# Designing a minibinder against asL2

The target is asL2, a protein of the xenovulene A biosynthesis cluster in Sordariomycetes fungi; the sequence used may be a single domain of it. The site is a mostly helical surface that mixes charged and hydrophobic side chains, with nearby strand and loop residues.

Target sequence: MAAPSLESNWLVQIPNQSGSHVAQARKDSFAEHMSYNKTHIEAGRMVLAGPLVEALPQDGQPPVITGSIMVWKATAGEREMLDKWLSDNPFATSGVWDLTKMECTPFLCGVRKGL

Starting binder, 69 residues: SRVFAYARYVYEELQEQKSDLQEQLKSDDDADSVASKRRAIRAINEVLGIIEEGLGNGDEALLKRYGFS

Predicted structure:
Amino acid sequence: MAAPSLESNWLVQIPNQSGSHVAQARKDSFAEHMSYNKTHIEAGRMVLAGPLVEALPQDGQPPVITGSIMVWKATAGEREMLDKWLSDNPFATSGVWDLTKMECTPFLCGVRKGL
Amino acid sequence: SRVFAYARYVYEELQEQKSDLQEQLKSDDDADSVASKRRAIRAINEVLGIIEEGLGNGDEALLKRYGFS
């Protein structure tokens, strides 16, 4: 039954750290980050994810990545559990993310279409 | 497609990272360091497998789902 309902979500935005180490740390931890995220994607907890960029790329120019954006179901766990999962992420433990600048915003999702 | 080209680029990068880790393991005798490197290799193997499946089957949607866009 498709009564109009809104899904309770957390919008999570995490800027990268600003040091020169970040590009190499991101490269080195990318596989572990993908593997970690796959677990949450398959469990249905993380329903949207991708890099934040300085500007949308044009004509094949590589993007300048400035952080990460994610959407998590609010029913996947309490906010404290979400904080734990984010702090356990390889981008957090390898020094890519600046968790001190994270923004976590509740919202009600009415539309989410797959890629 | 750009998705397949990116996936091929990442595939080559991860193979190099794996080879470097395997070489480092030959002389690593610290238990925590060895465990960390083996966890990294397992993650690399998982991602390589996803890329191989996507490229082998021409499955752009699979690659996009796991971040190759």

All structures and binding effects described here are model predictions, not experimental observations. Each step alters the working design, the best binder so far, and is compared with it.

## The binder's helices and the target's helical face

The first step, Ala43Ser + Lys64Gln, is predicted to destabilize the complex. Ala43, in the binder's second helix, rests against target Ala31 and Glu32, while Lys64, in the third, lies against target Leu115. The variant cannot be placed reliably, so its contacts are unknown. A hydroxyl may suit the close fit at position 43 poorly, but either replacement could be responsible.

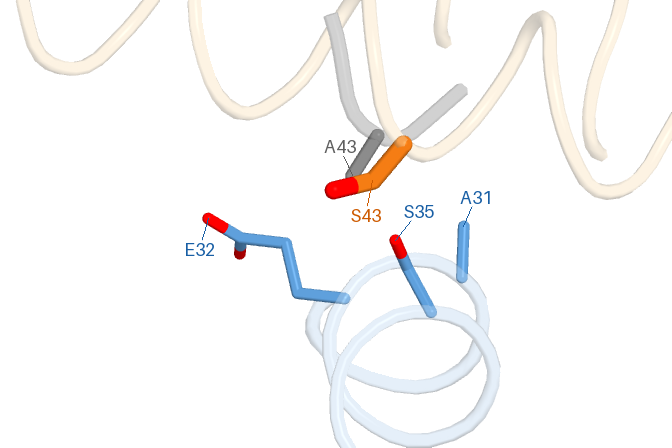
Ala43Ser near target Ala31, Glu32 and Ser35, with the old side chain gray, the new one orange and target residues blue. Only one of the repeated predictions is pictured each time, with dashes for its possible hydrogen bonds; some don't hold up in repeat predictions, and the text doesn't count them.

Gly58Asp scores far below the working design. Gly58 sits in a binder loop without lasting target contact, and the variant has no dependable pose. Contacts do not explain this result; the loop may need backbone angles that glycine adopts most easily.

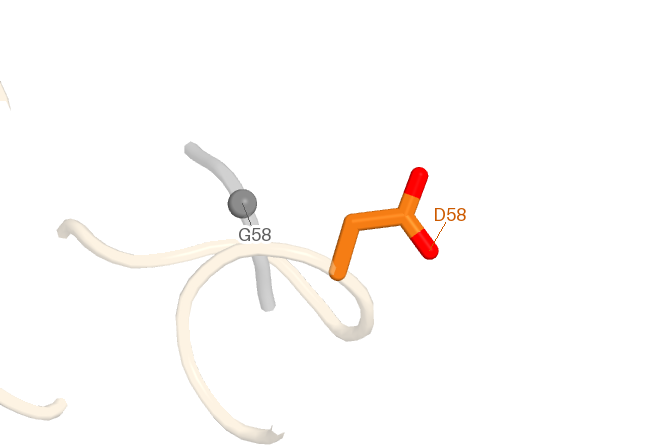
Gly58Asp laid onto the earlier pose, with no target residue near enough to draw.

Glu13Gln + Glu46Leu is expected to reduce affinity sharply. Glu13, in the first helix, lies against target Lys27 and forms a salt bridge with it. Glu46, in the second, pairs with target Lys38 and hydrogen-bonds to target Ser35. Neutralizing both glutamates leaves the binding mode uncertain. Lost charge pairing is a plausible cause, though the two effects cannot be separated.

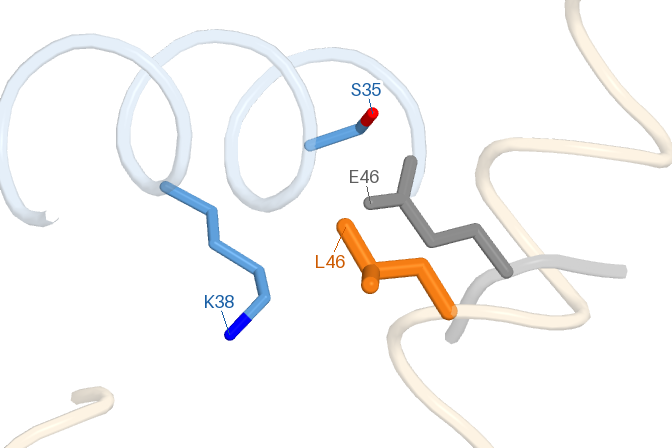
Glu46Leu beside target Ser35 and Lys38.

Tyr6Pro + Glu13Thr is predicted to be very damaging. Tyr6 only grazes target Phe30, but proline lacks a backbone amide hydrogen and could distort the first helix. Threonine, meanwhile, cannot keep Glu13's salt bridge to target Lys27. No convincing pose emerges, and either change may contribute.

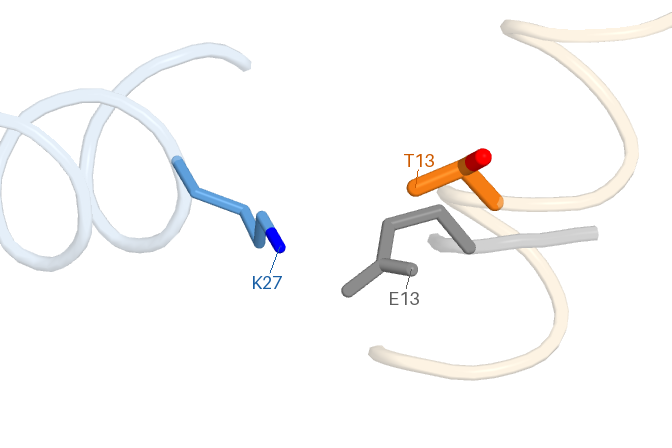
Glu13Thr beside target Lys27.

With Gln17Asp, the design scores far below the working design. Gln17, in the first helix, hydrogen-bonds to the backbone of target Lys27. The variant's placement is unresolved, but aspartate is shorter and has no side-chain donor, so it probably cannot reproduce that bond.

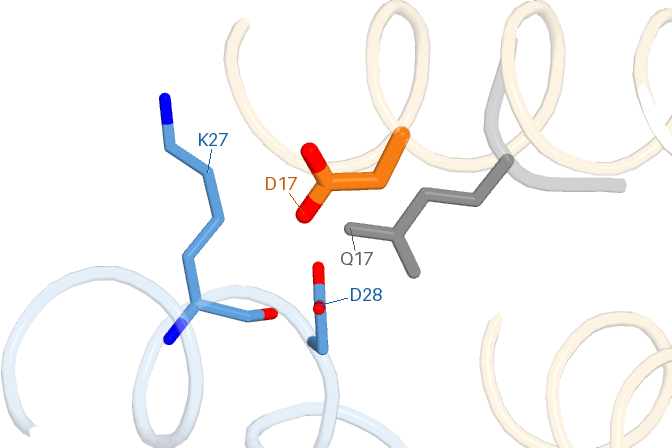
Gln17Asp near target Lys27 and Asp28.

Ala40Gln is predicted to stabilize the complex. Ala40, in the second helix, just brushes target Glu32; the longer glutamine lightly touches both Asp28 and Glu32. Elsewhere, binder Tyr66 gains packing against target Glu42, while binder Val10 and Leu14 lose theirs against Phe30 and Ala31, respectively. A neutral, polar side chain may suit this acidic patch, although such light contacts explain the gain only partly. The working design now carries Gln40.

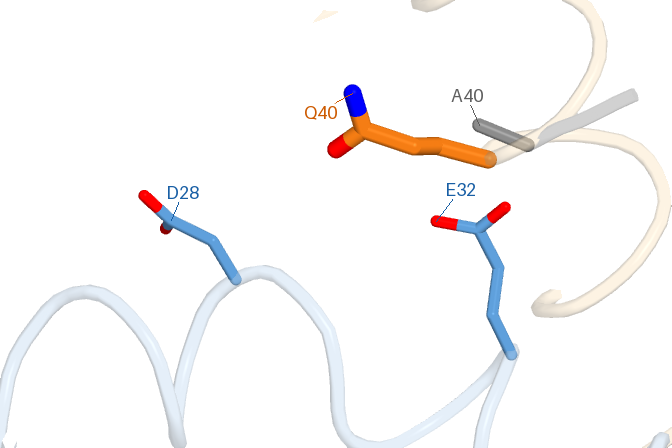
Ala40Gln near target Asp28 and Glu32.

## The first helix and the interface margins

Leu14Val + Ser69Leu is predicted to destabilize the complex severely. Leu14's faint contact with target Ala31 disappears with the shorter valine. At the binder's C-terminus, Ser69 skims target Leu115, whereas Leu69 settles against target Pro51. That new hydrophobic contact does not rescue the pair. Valine's lower helix propensity may matter, but neither replacement is tested alone.

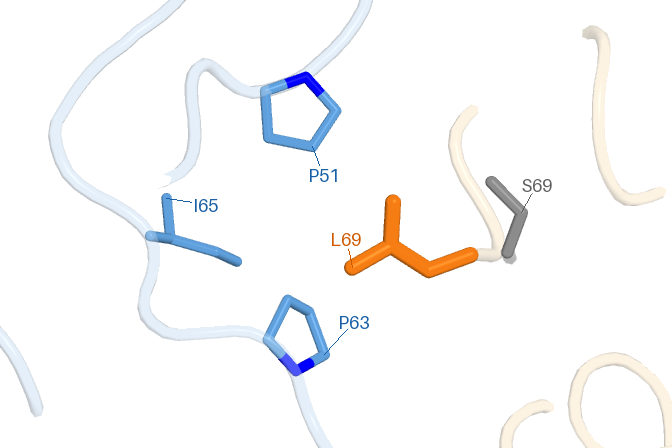
Ser69Leu near target Pro51, Pro63 and Ile65, with the old binder laid onto the new pose.

Glu13Arg is expected to reduce affinity greatly. In the current working design, Glu13 only just reaches target Lys27, and arginine makes no persistent target contact. Binder Gln17 also loses its backbone hydrogen bond, although Glu46 gains packing on target Lys38. A positive charge near Lys27 may push this end of the helix away. All three variants lacking the acid at position 13 fare poorly, but only this one isolates the position.

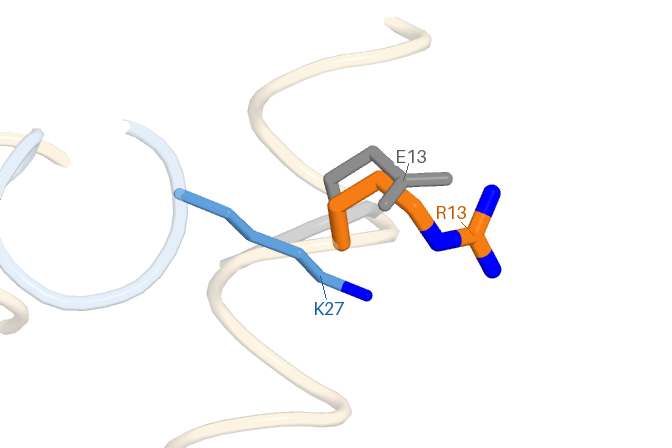
Glu13Arg near target Lys27.

## Around target Lys38

Gln17Leu + Ile50Pro scores far below the working design and yields no trustworthy pose. Leucine's side chain cannot make Gln17's hydrogen bond to the target Lys27 backbone. Proline replaces an isoleucine that leans on target Lys38 and probably disrupts the second helix as well. Either could account for the loss.

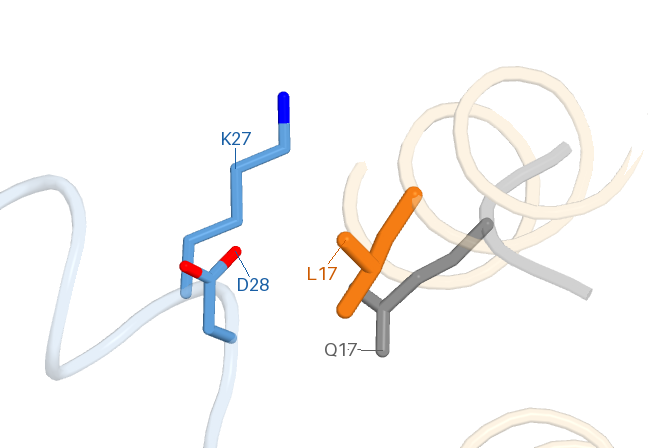
Gln17Leu near target Lys27 and Asp28.

Glu46Ser is predicted to be highly damaging. Glutamate engages both Ser35 and Lys38 of the target, whereas the serine variant has no well-defined placement. Serine can still form hydrogen bonds, but it probably lacks the reach and charge this position needs.

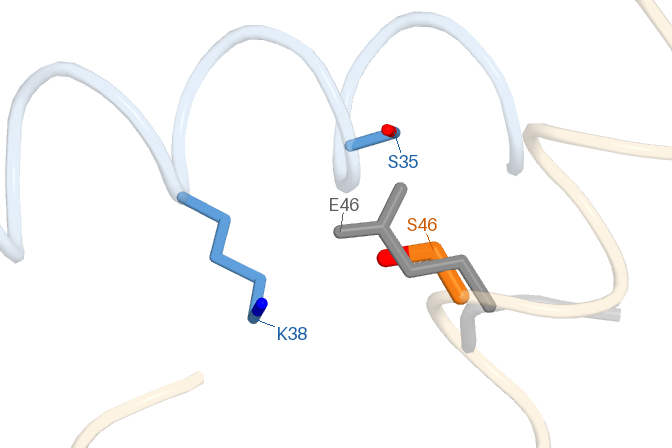
Glu46Ser beside target Ser35 and Lys38.

For Ile50Gln, the prediction is a large destabilization of the complex. Ile50 packs against target Lys38, whose long hydrocarbon stem offers a nonpolar surface. The variant cannot be positioned with confidence. A longer, flexible side chain ending in an amide may fit that surface less well than compact isoleucine.

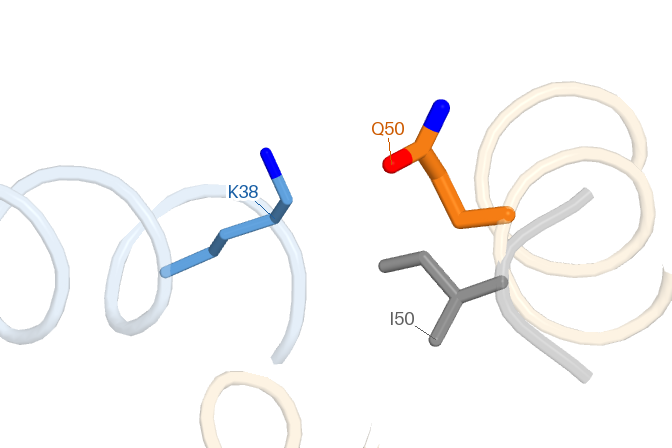
Ile50Gln beside target Lys38.

Glu46His is expected to reduce affinity substantially, and its pose is uncertain. Histidine is larger than serine and can hydrogen-bond, but offers no negative charge to target Lys38. Leucine, serine and histidine at position 46 all lack that charge, suggesting that the carboxylate linking target Ser35 and Lys38 is what matters.

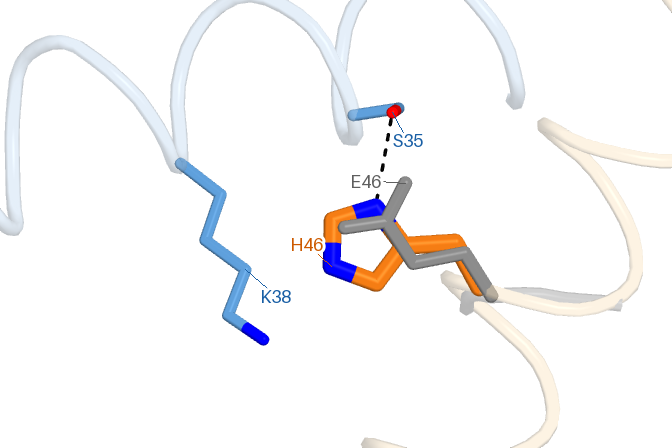
Glu46His beside target Ser35 and Lys38.

## The binder's C-terminal region and adjoining contacts

Lys64Ile scores far below the working design. Here Lys64 both lies against target Leu115 and hydrogen-bonds to its backbone. Isoleucine keeps the packing but loses the bond, and added packing of binder Val10 on Phe30 and Glu46 on Lys38 does not compensate. Leu115 ends the target chain, so a long, positively charged side chain may suit it. That would also fit the earlier result with Gln64.

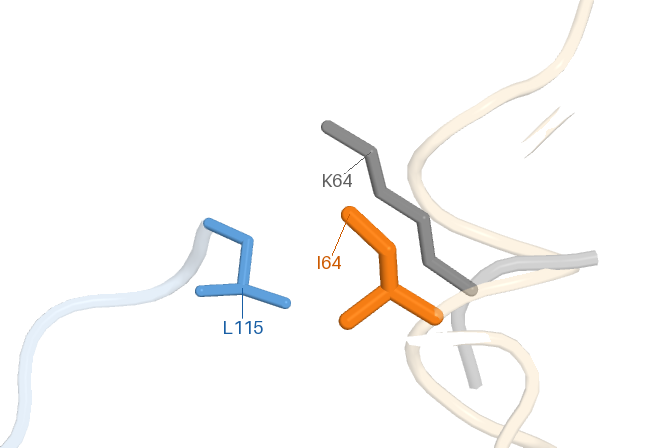
Lys64Ile beside target Leu115.

Gly67Leu + Ser69Asn is expected to enhance affinity greatly. In the binder's terminal loop, Gly67 has no consistent contact, while Leu67 lightly touches target Phe30 and Met34. Ser69's glancing contact with Leu115 gives way to a much fuller set. Asn69 forms backbone hydrogen bonds with target His33 and Asn37, bonds further to Asn37, and nestles against Asn37 and Ala49.

Elsewhere, binder Val10 regains packing on Phe30 and Gln40 settles against Glu32. Binder Val47 and Phe68 lose their packing on Met34, and Tyr66 its packing on Glu42. The tail appears to become an anchor, though the credit belongs to the pair. Both replacements enter the working design.

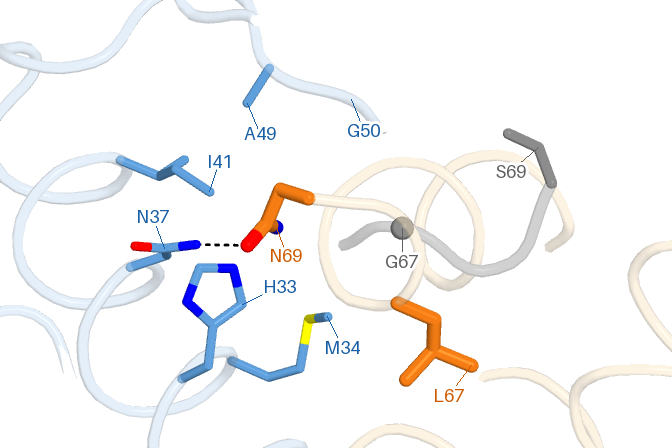
Gly67Leu + Ser69Asn near target His33, Met34, Asn37, Ile41, Ala49 and Gly50, with the old binder laid onto the new pose.

Leu67Asn is predicted to destabilize the complex markedly. Leucine's light contacts with target Phe30 and Met34 become asparagine's light contacts with Met34 and Gly50. Binder Val10 loses its packing on Phe30, and Asn69 loses its backbone bond to His33 and a hydrogen bond to Asn37. Leucine therefore seems to matter more than its own contacts suggest, perhaps by holding the tail against a hydrophobic patch so that Asn69 can bond.

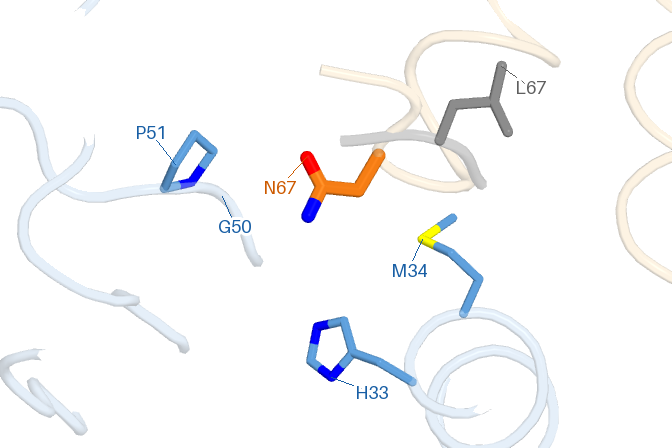
Leu67Asn near target His33, Met34, Gly50 and Pro51.

Ile50Thr is predicted to be tolerated, scoring about level with the working design. Isoleucine's packing against target Lys38 is exchanged for a hydrogen bond from threonine to the same residue. Polarity alone thus cannot explain the glutamine result. Isoleucine and threonine both branch at the beta carbon, so a compact shape may be what counts. With no clear gain, Ile50 stays.

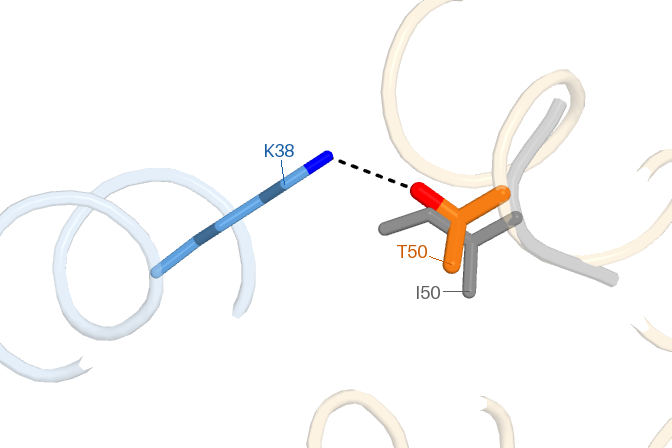
Ile50Thr beside target Lys38.

## The complete interface

The best design overall carries Ala40Gln + Gly67Leu + Ser69Asn. It scores far above the starting binder, and its interface is predicted with confidence.

Final binder: SRVFAYARYVYEELQEQKSDLQEQLKSDDDADSVASKRRQIRAINEVLGIIEEGLGNGDEALLKRYLFN

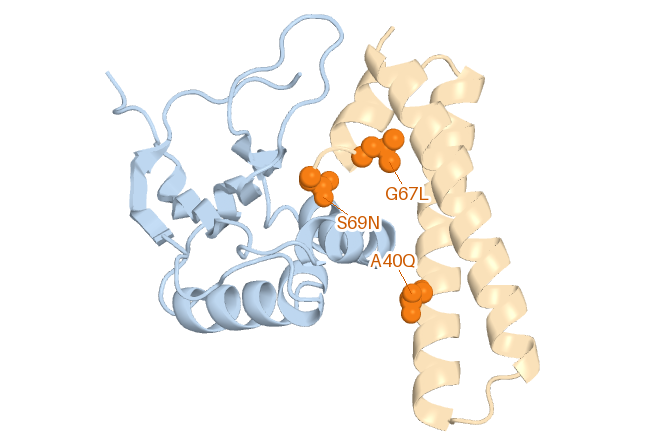
The final complex, with the target pale blue, the binder pale orange and side chains that differ from the start as orange spheres.

## What this target wants

The predictions favor a binder that combines close packing with well-placed polar groups. Binder Ala43, Ile44 and Val47 provide nonpolar cover for target Ala31, and Val10 meets Phe30. Binder Arg65 and Tyr66 rest on target Ile41, with Tyr66 also packing on Lys38 and bonding to Glu42. These roles are mostly read from the modelled structure rather than from individual replacements.

The replacements point to glutamate at binder position 46 for target Ser35 and Lys38, and a compact, branched residue at 50 for that same lysine. Glutamine is favored at 17 for the target Lys27 backbone and at 40 beside Glu32. In the tail, the predictions favor hydrophobic Leu67 together with hydrogen-bonding Asn69 at target His33 and Asn37.

Binder Glu13, Gly58 and Lys64 are worth keeping, although none is a prominent contact in the final model. The predictions argue against removing the charge at 46, placing a positive charge near target Lys27, or putting asparagine at 67. Proline within the helices is also best avoided, though it appears here only alongside other replacements.